Mutating a minibinder against a LuxR-type helix-turn-helix domain

The target is an Actinomycetes protein containing a LuxR-type helix-turn-helix domain, a fold known for binding DNA.

Target sequence: MAPGDGTIAPGVTRRLIAEFAAPGRARRRPDGPGPAVLDALTRREREVLGCLSEGLSNADIARRLEMAEATVKSHVSRLLGKLELRSRVQAAVLGNELGLRGP

The site is a surface of helices and loops, and the starting binder, an 83-residue miniprotein, meets it mainly with β-strands.

Starting binder: SPQIRVFILLFANGTLLVDVEDDEGPLADFTIKVSPDATSEDIKRIVRRIAEKYAKRLGGDVTIEVEEPAPGVYLATVTAHPN

Predicted complex (target, then binder):
């Protein structure tokens, strides 16, 4: 995998994804995305979110963060719930908008 | 009508991040690697094949609609029709 290749195409935003994938649910938070949204996440959940933002699979995340794949799946489930997102695609877009990268 | 939605996000490195869900929630998530030369039409064919695979869960006649609502974003919607 070439360095820097995990970038989502320009113009893709959480708003656009919410409009087509899960209308209405992503709008429950009137504040919109910002660094403060991350305060609910543990350090590991933030690291997983950064890896999702780079397009990494669960197996790739498990390898990078030195954790079991099952643990990665649990972190993804928990961070989705905390961020009130329905899918890892939405999480990847949010992380990209916030400029997050994995370790 | 029962639906299955396939959502795909293309990353610059040729990774497709795929989410599949039905009306009750998530069914699958996975990644696919594609050629850096893959065109939008190539990716739409992949999306349709994924949607056709999952359409079997609904049974009967289905309609599959594939769209690219933004560059690098793909959506396939499988809709079941009562007979």
């Amino acid at each position: 995998m070439a360095p820097g290749d995990g970038t989502i195409a320009p113009g893709v935003t959480r708003r656009l994804i919410a409009e087509f994938a899960a209308p209405g649910r992503a709008r429950r938070r009137p504040d919109g995305p910002g660094p403060a949204v991350l305060d609910a996440l543990t350090r590991r959940e933030r690291e997983v979110l950064g890896c999702l933002s780079e397009g990494l699979s669960n197996a790739d995340i498990a390898r990078r963060l030195e954790m079991a794949e099952a643990t990665v799946k649990s972190h993804v489930s928990r961070l989705l719930g905390k961020l009130e997102l329905r899918s890892r695609v939405q999480a990847a877009v949010l992380g990209n908008e916030l400029g997050l990268r994995g370790p | 009508s029962p639906q299955i939605r396939v959502f795909i996000l293309l990353f610059a490195n040729g990774t497709l991040l795929v989410d599949v869900e039905d009306d009750e929630g998530p069914l699958a998530d996975f990644t696919i690697k594609v050629s850096p030369d893959a065109t939008s039409e190539d990716i739409k064919r992949i999306v349709r094949r994924i949607a056709e695979k999952y359409a079997k869960r609904l049974g009967g006649d289905v309609t599959i609609e594939v769209e690219e609502p933004a560059p690098g974003v793909y959506l396939a919607t499988v809709t079941a029709h009562p007979n």

At the outset, binder Phe7, Leu9 and Leu17 lie against target Val89, binder Phe11 lies against target Glu54 and Gly55, and binder Glu21 and Asp29 pair with target Arg86 and Arg88, respectively. Every structure here is computed, as is every verdict on whether binding rises, falls or holds; nothing is measured. Each round mutates the working design, the best binder so far.

Round 1. The binder with S35D/P69L is predicted to match the starting design. Binder position 35 sits in a loop and makes no lasting target contact as serine or aspartate. In another loop, Leu69 rests on target Phe20 just as proline does, one nonpolar side chain standing in for another. Neither mutation is kept.

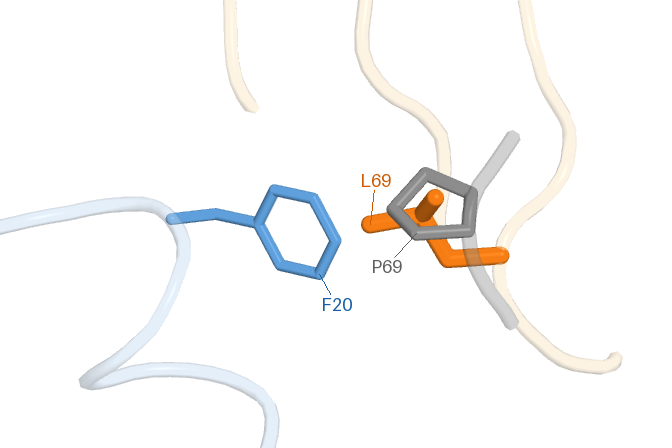
P69L beside target Phe20, with the old side chain in gray, the new one in orange and target residues in blue. Dashes in these pictures mark polar contacts in a single prediction; the text goes by what most predictions agree on, which may be fewer bonds.

Round 2. The short version for L10S/L17V: likely worse binding, by prediction. Binder Leu10, on strand 1, only grazes the target, while Leu17, on strand 2, lies against target Arg88 and Val89. The mutant yields no reliable pose. Valine may be too short to reach that surface, or serine may weaken the binder's fold. Both are dropped.

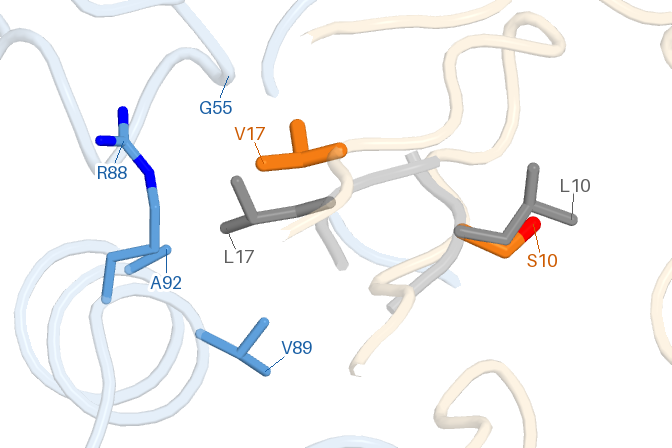
L17V and L10S with target Gly55, Arg88, Val89 and Ala92.

Round 3. E67R is predicted to make the binder hold the target better. On strand 4, binder Glu67 hardly reaches target Phe20, whereas the longer arginine settles against it. The gain may come from that contact or from removing a negative charge near target Glu19. E67R enters the working design.

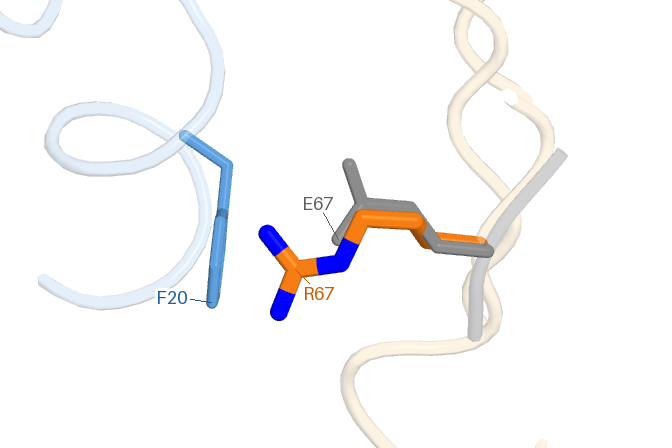
E67R beside target Phe20.

Round 4. Flag on N13Y/A70M: a large predicted loss of affinity. Both binder positions lie in loops, Asn13 brushing the target's N-terminal residues and Glu54, and Ala70 brushing target Val12 and Leu16. With the larger side chains, no dependable pose emerges. Crowding is plausible, though such light contacts explain little. The pair is discarded.

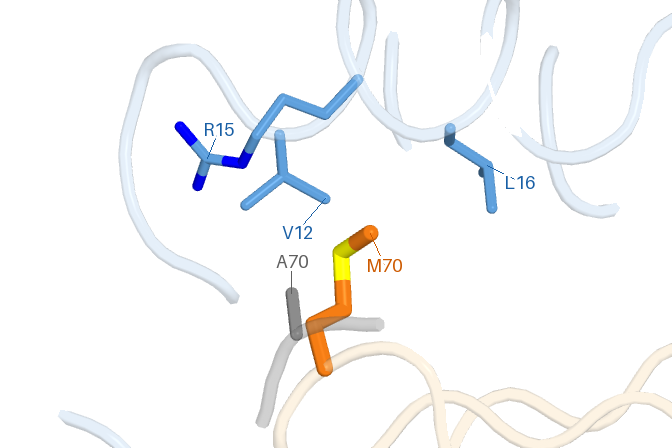
A70M with target Val12, Arg15 and Leu16.

Round 5. The binder with P69V underperforms the working design in the prediction. Binder Pro69 now only skims target Leu16, and the valine variant cannot be placed with confidence. Since leucine is tolerated in round 1, losing proline is probably not the whole cause; valine's branching next to the backbone may suit this loop poorly. Proline stays.

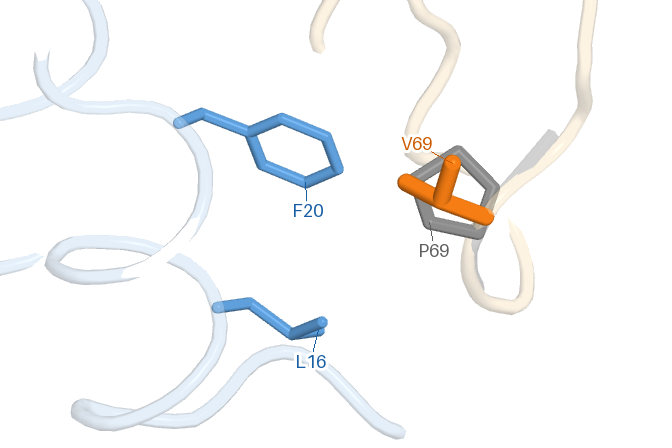
P69V with target Leu16 and Phe20.

Round 6. In short, F7K/L17M is expected to leave binding about unchanged. Binder Met17 keeps leucine's contacts with target Arg88 and Val89 and also reaches Gly55 and Ala92. On strand 1, the binder's Lys7 lies on target Phe20, giving up phenylalanine's contacts with Ile17, Ala21 and Val89. A backbone hydrogen bond from binder Ala12 to target Thr7 also goes. Gains and losses may cancel, and neither mutation is kept.

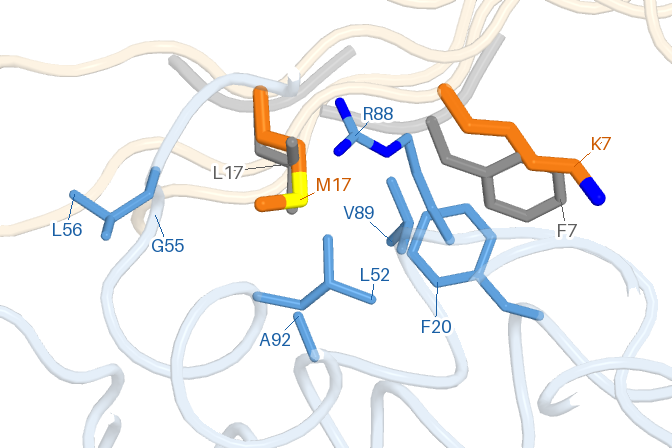
L17M and F7K with target residues including Phe20, Gly55, Arg88, Val89 and Ala92.

Round 7. L17M/T31N makes the binder a better partner for the target, as modelled. Binder Met17 again spreads beyond Arg88 and Val89, this time to target Leu52, Gly55 and Ala92, so a long, flexible nonpolar chain seems to fit this pocket. On strand 3, Asn31 keeps threonine's contact with target Ser57, and its amide adds hydrogen bonds to Arg88 and the Gly55 backbone. Binder Leu9 also gains target Val93. The credit cannot be divided, and both mutations carry forward.

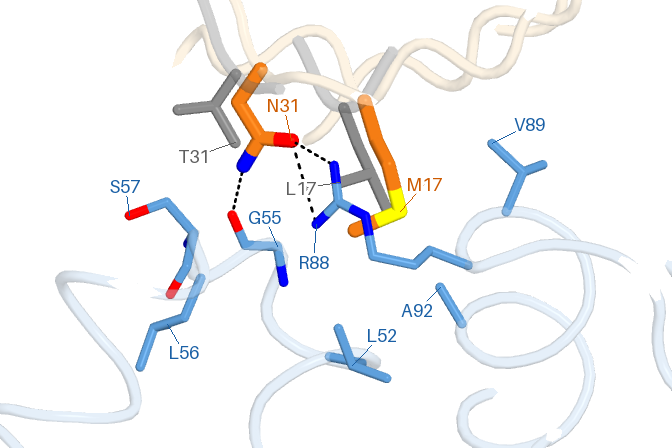
L17M and T31N with target residues including Leu52, Gly55, Ser57, Arg88 and Ala92.

Round 8. Flag on L9I/V18P: computed affinity falls sharply. On strand 1, the binder's Ile9 retains target Ile8 and Val89 but loses leucine's contact with Val93. Binder position 18 scarcely meets the target either way, but proline lacks a backbone NH and may distort strand 2. Consistent with that, binder Asp19 loses its hydrogen bonds to the target's Arg88 and Val89 backbone, and binder Glu21 its salt bridge to Arg86. Both mutations are dropped.

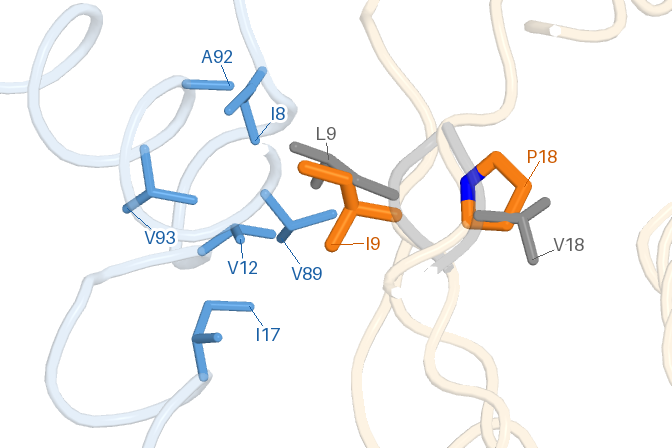
L9I and V18P with target residues including Ile8, Val89 and Val93.

Round 9. The binder with F7E/E21L is predicted to outbind the working design. Binder Phe7 touches only target Ala21 at this stage; glutamate lies along Phe20 and Val89 and hydrogen-bonds to Ser87 and Gln90, apparently suiting a spot where polar and nonpolar groups meet. On strand 2, the binder's Leu21 trades the salt bridge with target Arg86 for packing against Arg86 and Ser87. Binder Asp19 loses its bond to Ser87, but the binder's Asp22 backbone now bonds to Arg86, Leu9 reaches target Ala92, and Phe11 reaches target Ser53. The two mutations join the working design together.

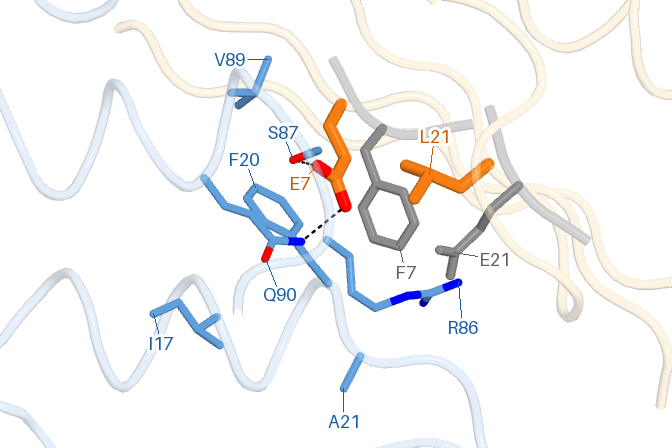
F7E and E21L with target residues including Phe20, Arg86, Ser87, Val89 and Gln90.

Round 10. The short version for R5M/T15I: no appreciable change in predicted binding. Binder Arg5, on strand 1, lies on target Phe20 and hydrogen-bonds to the backbone of Glu19 and Phe20. Methionine cannot donate those bonds and makes only glancing contact, which suggests they are dispensable. Binder position 15 stays marginal beside target Gly55. The working design stands.

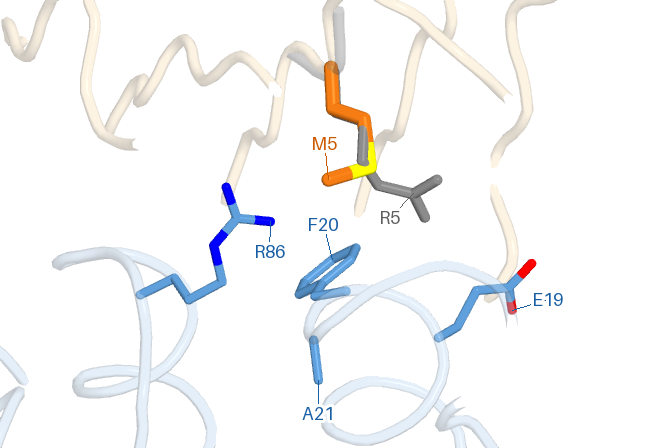
R5M with target Glu19, Phe20, Ala21 and Arg86.

Round 11. D23M/D29K makes the binder bind less well in the calculation. Binder loop position 23 just grazes target Arg86 before and after. On strand 3, Lys29 still lies against target Arg88, but a like charge replaces aspartate's salt bridge, the likelier source of the loss. Binder Asp19 also loses its bond to the target's Val89 backbone. Both aspartates stay.

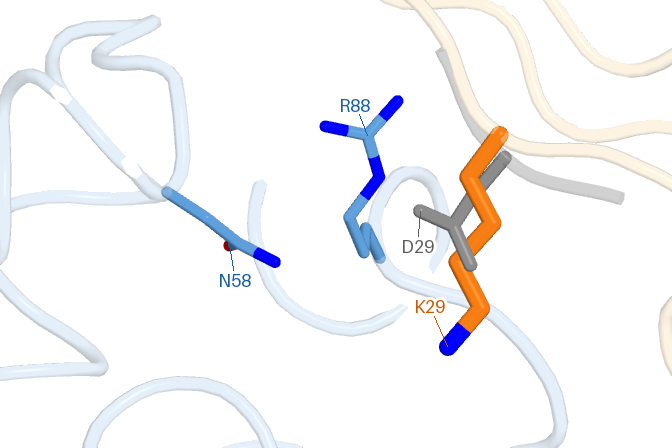
D29K with target Asn58 and Arg88.

Round 12. Flag on E7V/L9W: a steep drop in predicted affinity. The binder's Val7 keeps target Phe20 and Val89 but cannot make glutamate's hydrogen bonds to Ser87 and Gln90. Its Trp9 keeps target Ala92 and Val93 and extends to Ile8 and Asn96, yet leaves Val89, perhaps because the ring is too bulky to sit where leucine does. Either could be responsible, and neither is kept.

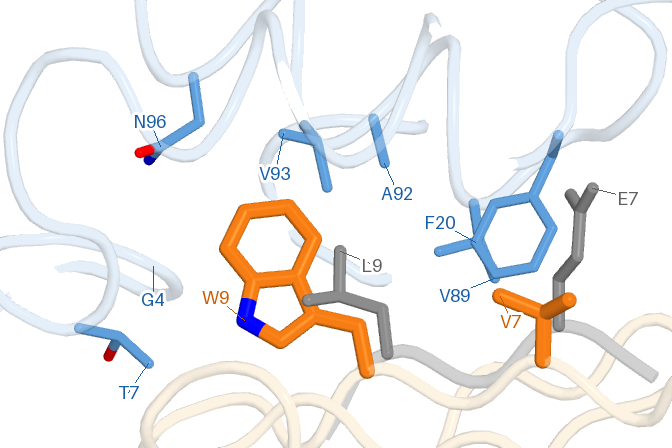
L9W and E7V with target residues including Phe20, Val89, Ala92, Val93 and Asn96.

Round 13. The binder with P69L alone comes out level with the working design in predicted binding. Binder Pro69 rests on target Leu16, and leucine adds Glu19 and Phe20. The wider contact brings no evident benefit, echoing round 1, so proline remains.

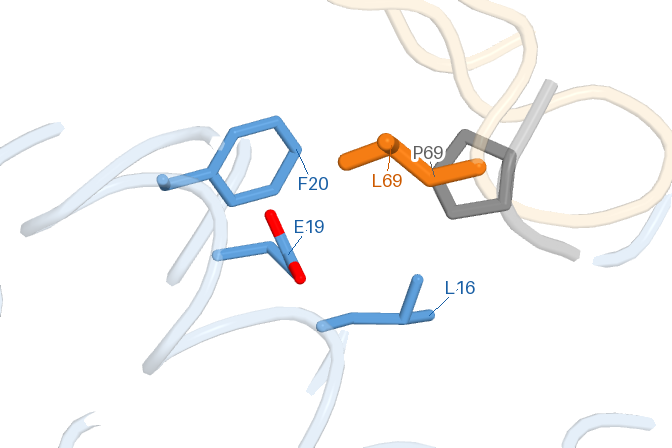
P69L with target Leu16, Glu19 and Phe20.

Round 14. In short, Q3E/I8L probably leaves modelled binding where it is. Both mutations lie on binder strand 1. Glutamate gives up Gln3's contact with target Pro23, and position 8 barely meets target Val89 with either side chain. These positions seem peripheral, and the pair is set aside.

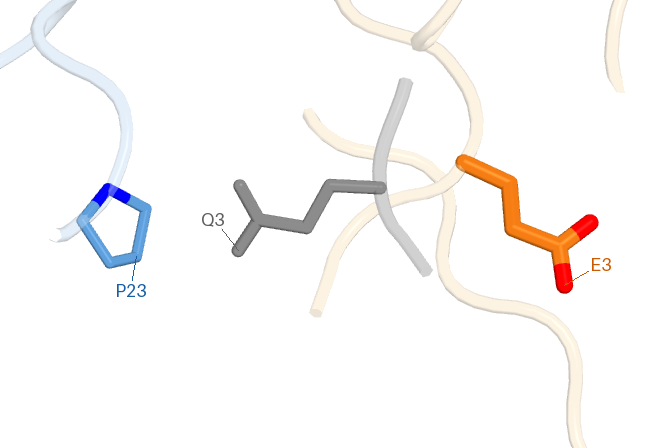
Q3E beside target Pro23.

Round 15. M17R is predicted to make the binder bind far worse. Arginine keeps target Arg88 and Val89 but loses methionine's contacts with Leu52, Gly55 and Ala92, and it puts a positive charge next to Arg88. That target residue also loses its salt bridge with binder Asp19 and its hydrogen bonds to the backbone of binder Val18 and Phe30. Repulsion and an emptier pocket probably both contribute. Methionine stays.

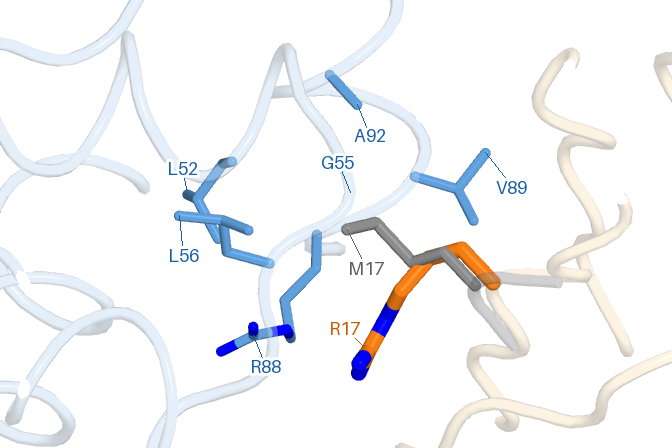
M17R with target Leu52, Gly55, Leu56, Arg88, Val89 and Ala92.

Round 16. Flag on L9T/V18A: a possible affinity loss, as computed. The smaller, more polar threonine at binder position 9 touches target Val89 but no longer Ala92 or Val93. Binder Ala18 preserves valine's backbone bond to target Arg88, so the contacts point toward position 9, without isolating it. Neither is kept.

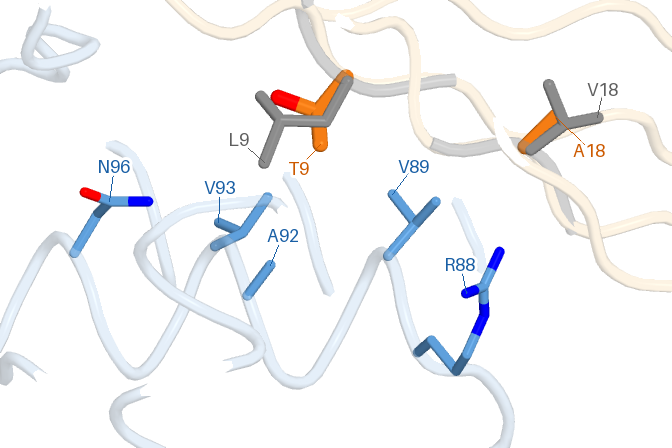
L9T and V18A with target Arg88, Val89, Ala92, Val93 and Asn96.

Round 17. The binder with F30V/R67L is expected to match the working design. Binder position 30, on strand 3, bonds to target Arg88 through its backbone, which valine does equally well. Binder Arg67 by now pairs with target Glu19, whereas leucine makes no stable contact. The Asp29 salt bridge to target Arg88 lapses too. Neither pairing appears essential, so rounds 3 and 11 may owe more to avoiding like charges than to having salt bridges. The mutations are not adopted.

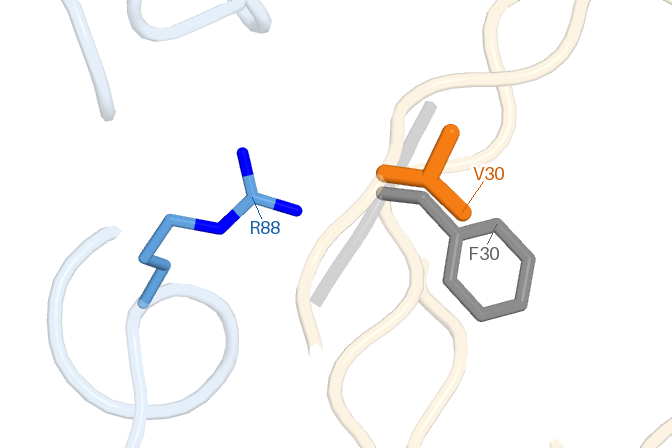
F30V beside target Arg88.

Round 18. The short version for F11Q: much weaker predicted binding. On strand 1, binder Phe11 covers target Ser53, Glu54 and Gly55. Glutamine keeps only Gly55, and its new hydrogen bond to that residue's backbone apparently cannot replace the broad face of the ring. Phenylalanine stays.

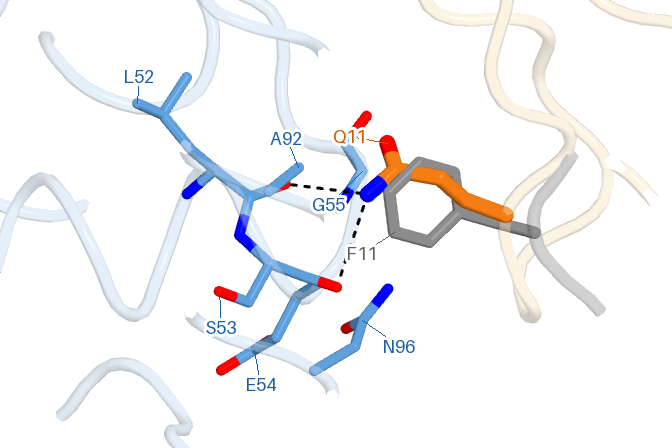
F11Q with target residues including Ser53, Glu54 and Gly55.

The best design overall is the one from round 9, carrying F7E/L17M/E21L/T31N/E67R. It is predicted to bind far better than the starting design, with a confidently modelled interface.

Final binder: SPQIRVEILLFANGTLMVDVLDDEGPLADFNIKVSPDATSEDIKRIVRRIAEKYAKRLGGDVTIEVREPAPGVYLATVTAHPN

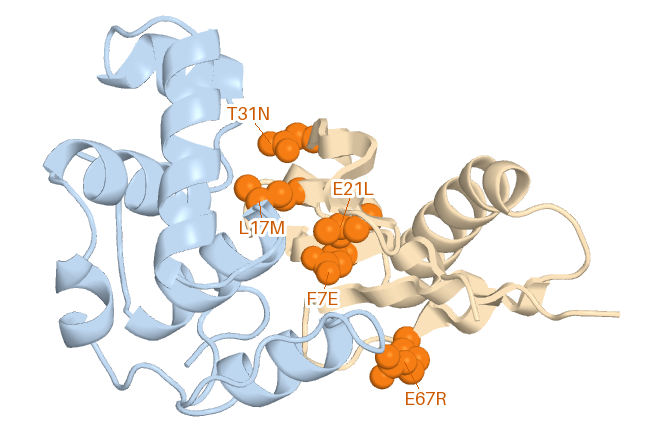
The final complex, with the target in pale blue, the binder in pale orange and the side chains that differ from the start as orange spheres.

The predictions favor a nonpolar center on binder strands 1 and 2: leucine at 9 against target Val89, Ala92 and Val93, phenylalanine at 11 over target Ser53 to Gly55, and methionine at 17 reaching toward target Leu52. Around it they favor hydrogen-bonding groups, with binder Glu7 facing target Ser87 and Gln90, Asp19 at the target's Arg88 and Val89 backbone, and Asn31 by target Gly55 and Arg88. Binder Leu21 lies against target Arg86, though it, Glu7, Asn31 and Met17 each arrive as half of a pair. At the edge, binder position 67 does better with arginine than glutamate, and seems to accept leucine.

The clearest things to avoid, by these predictions, are arginine at binder position 17, glutamine at 11 and valine at 69. Paired mutations also argue against lysine at 29 beside target Arg88, proline at 18, bulkier loop residues at 13 and 70, and isoleucine, threonine or tryptophan in place of Leu9.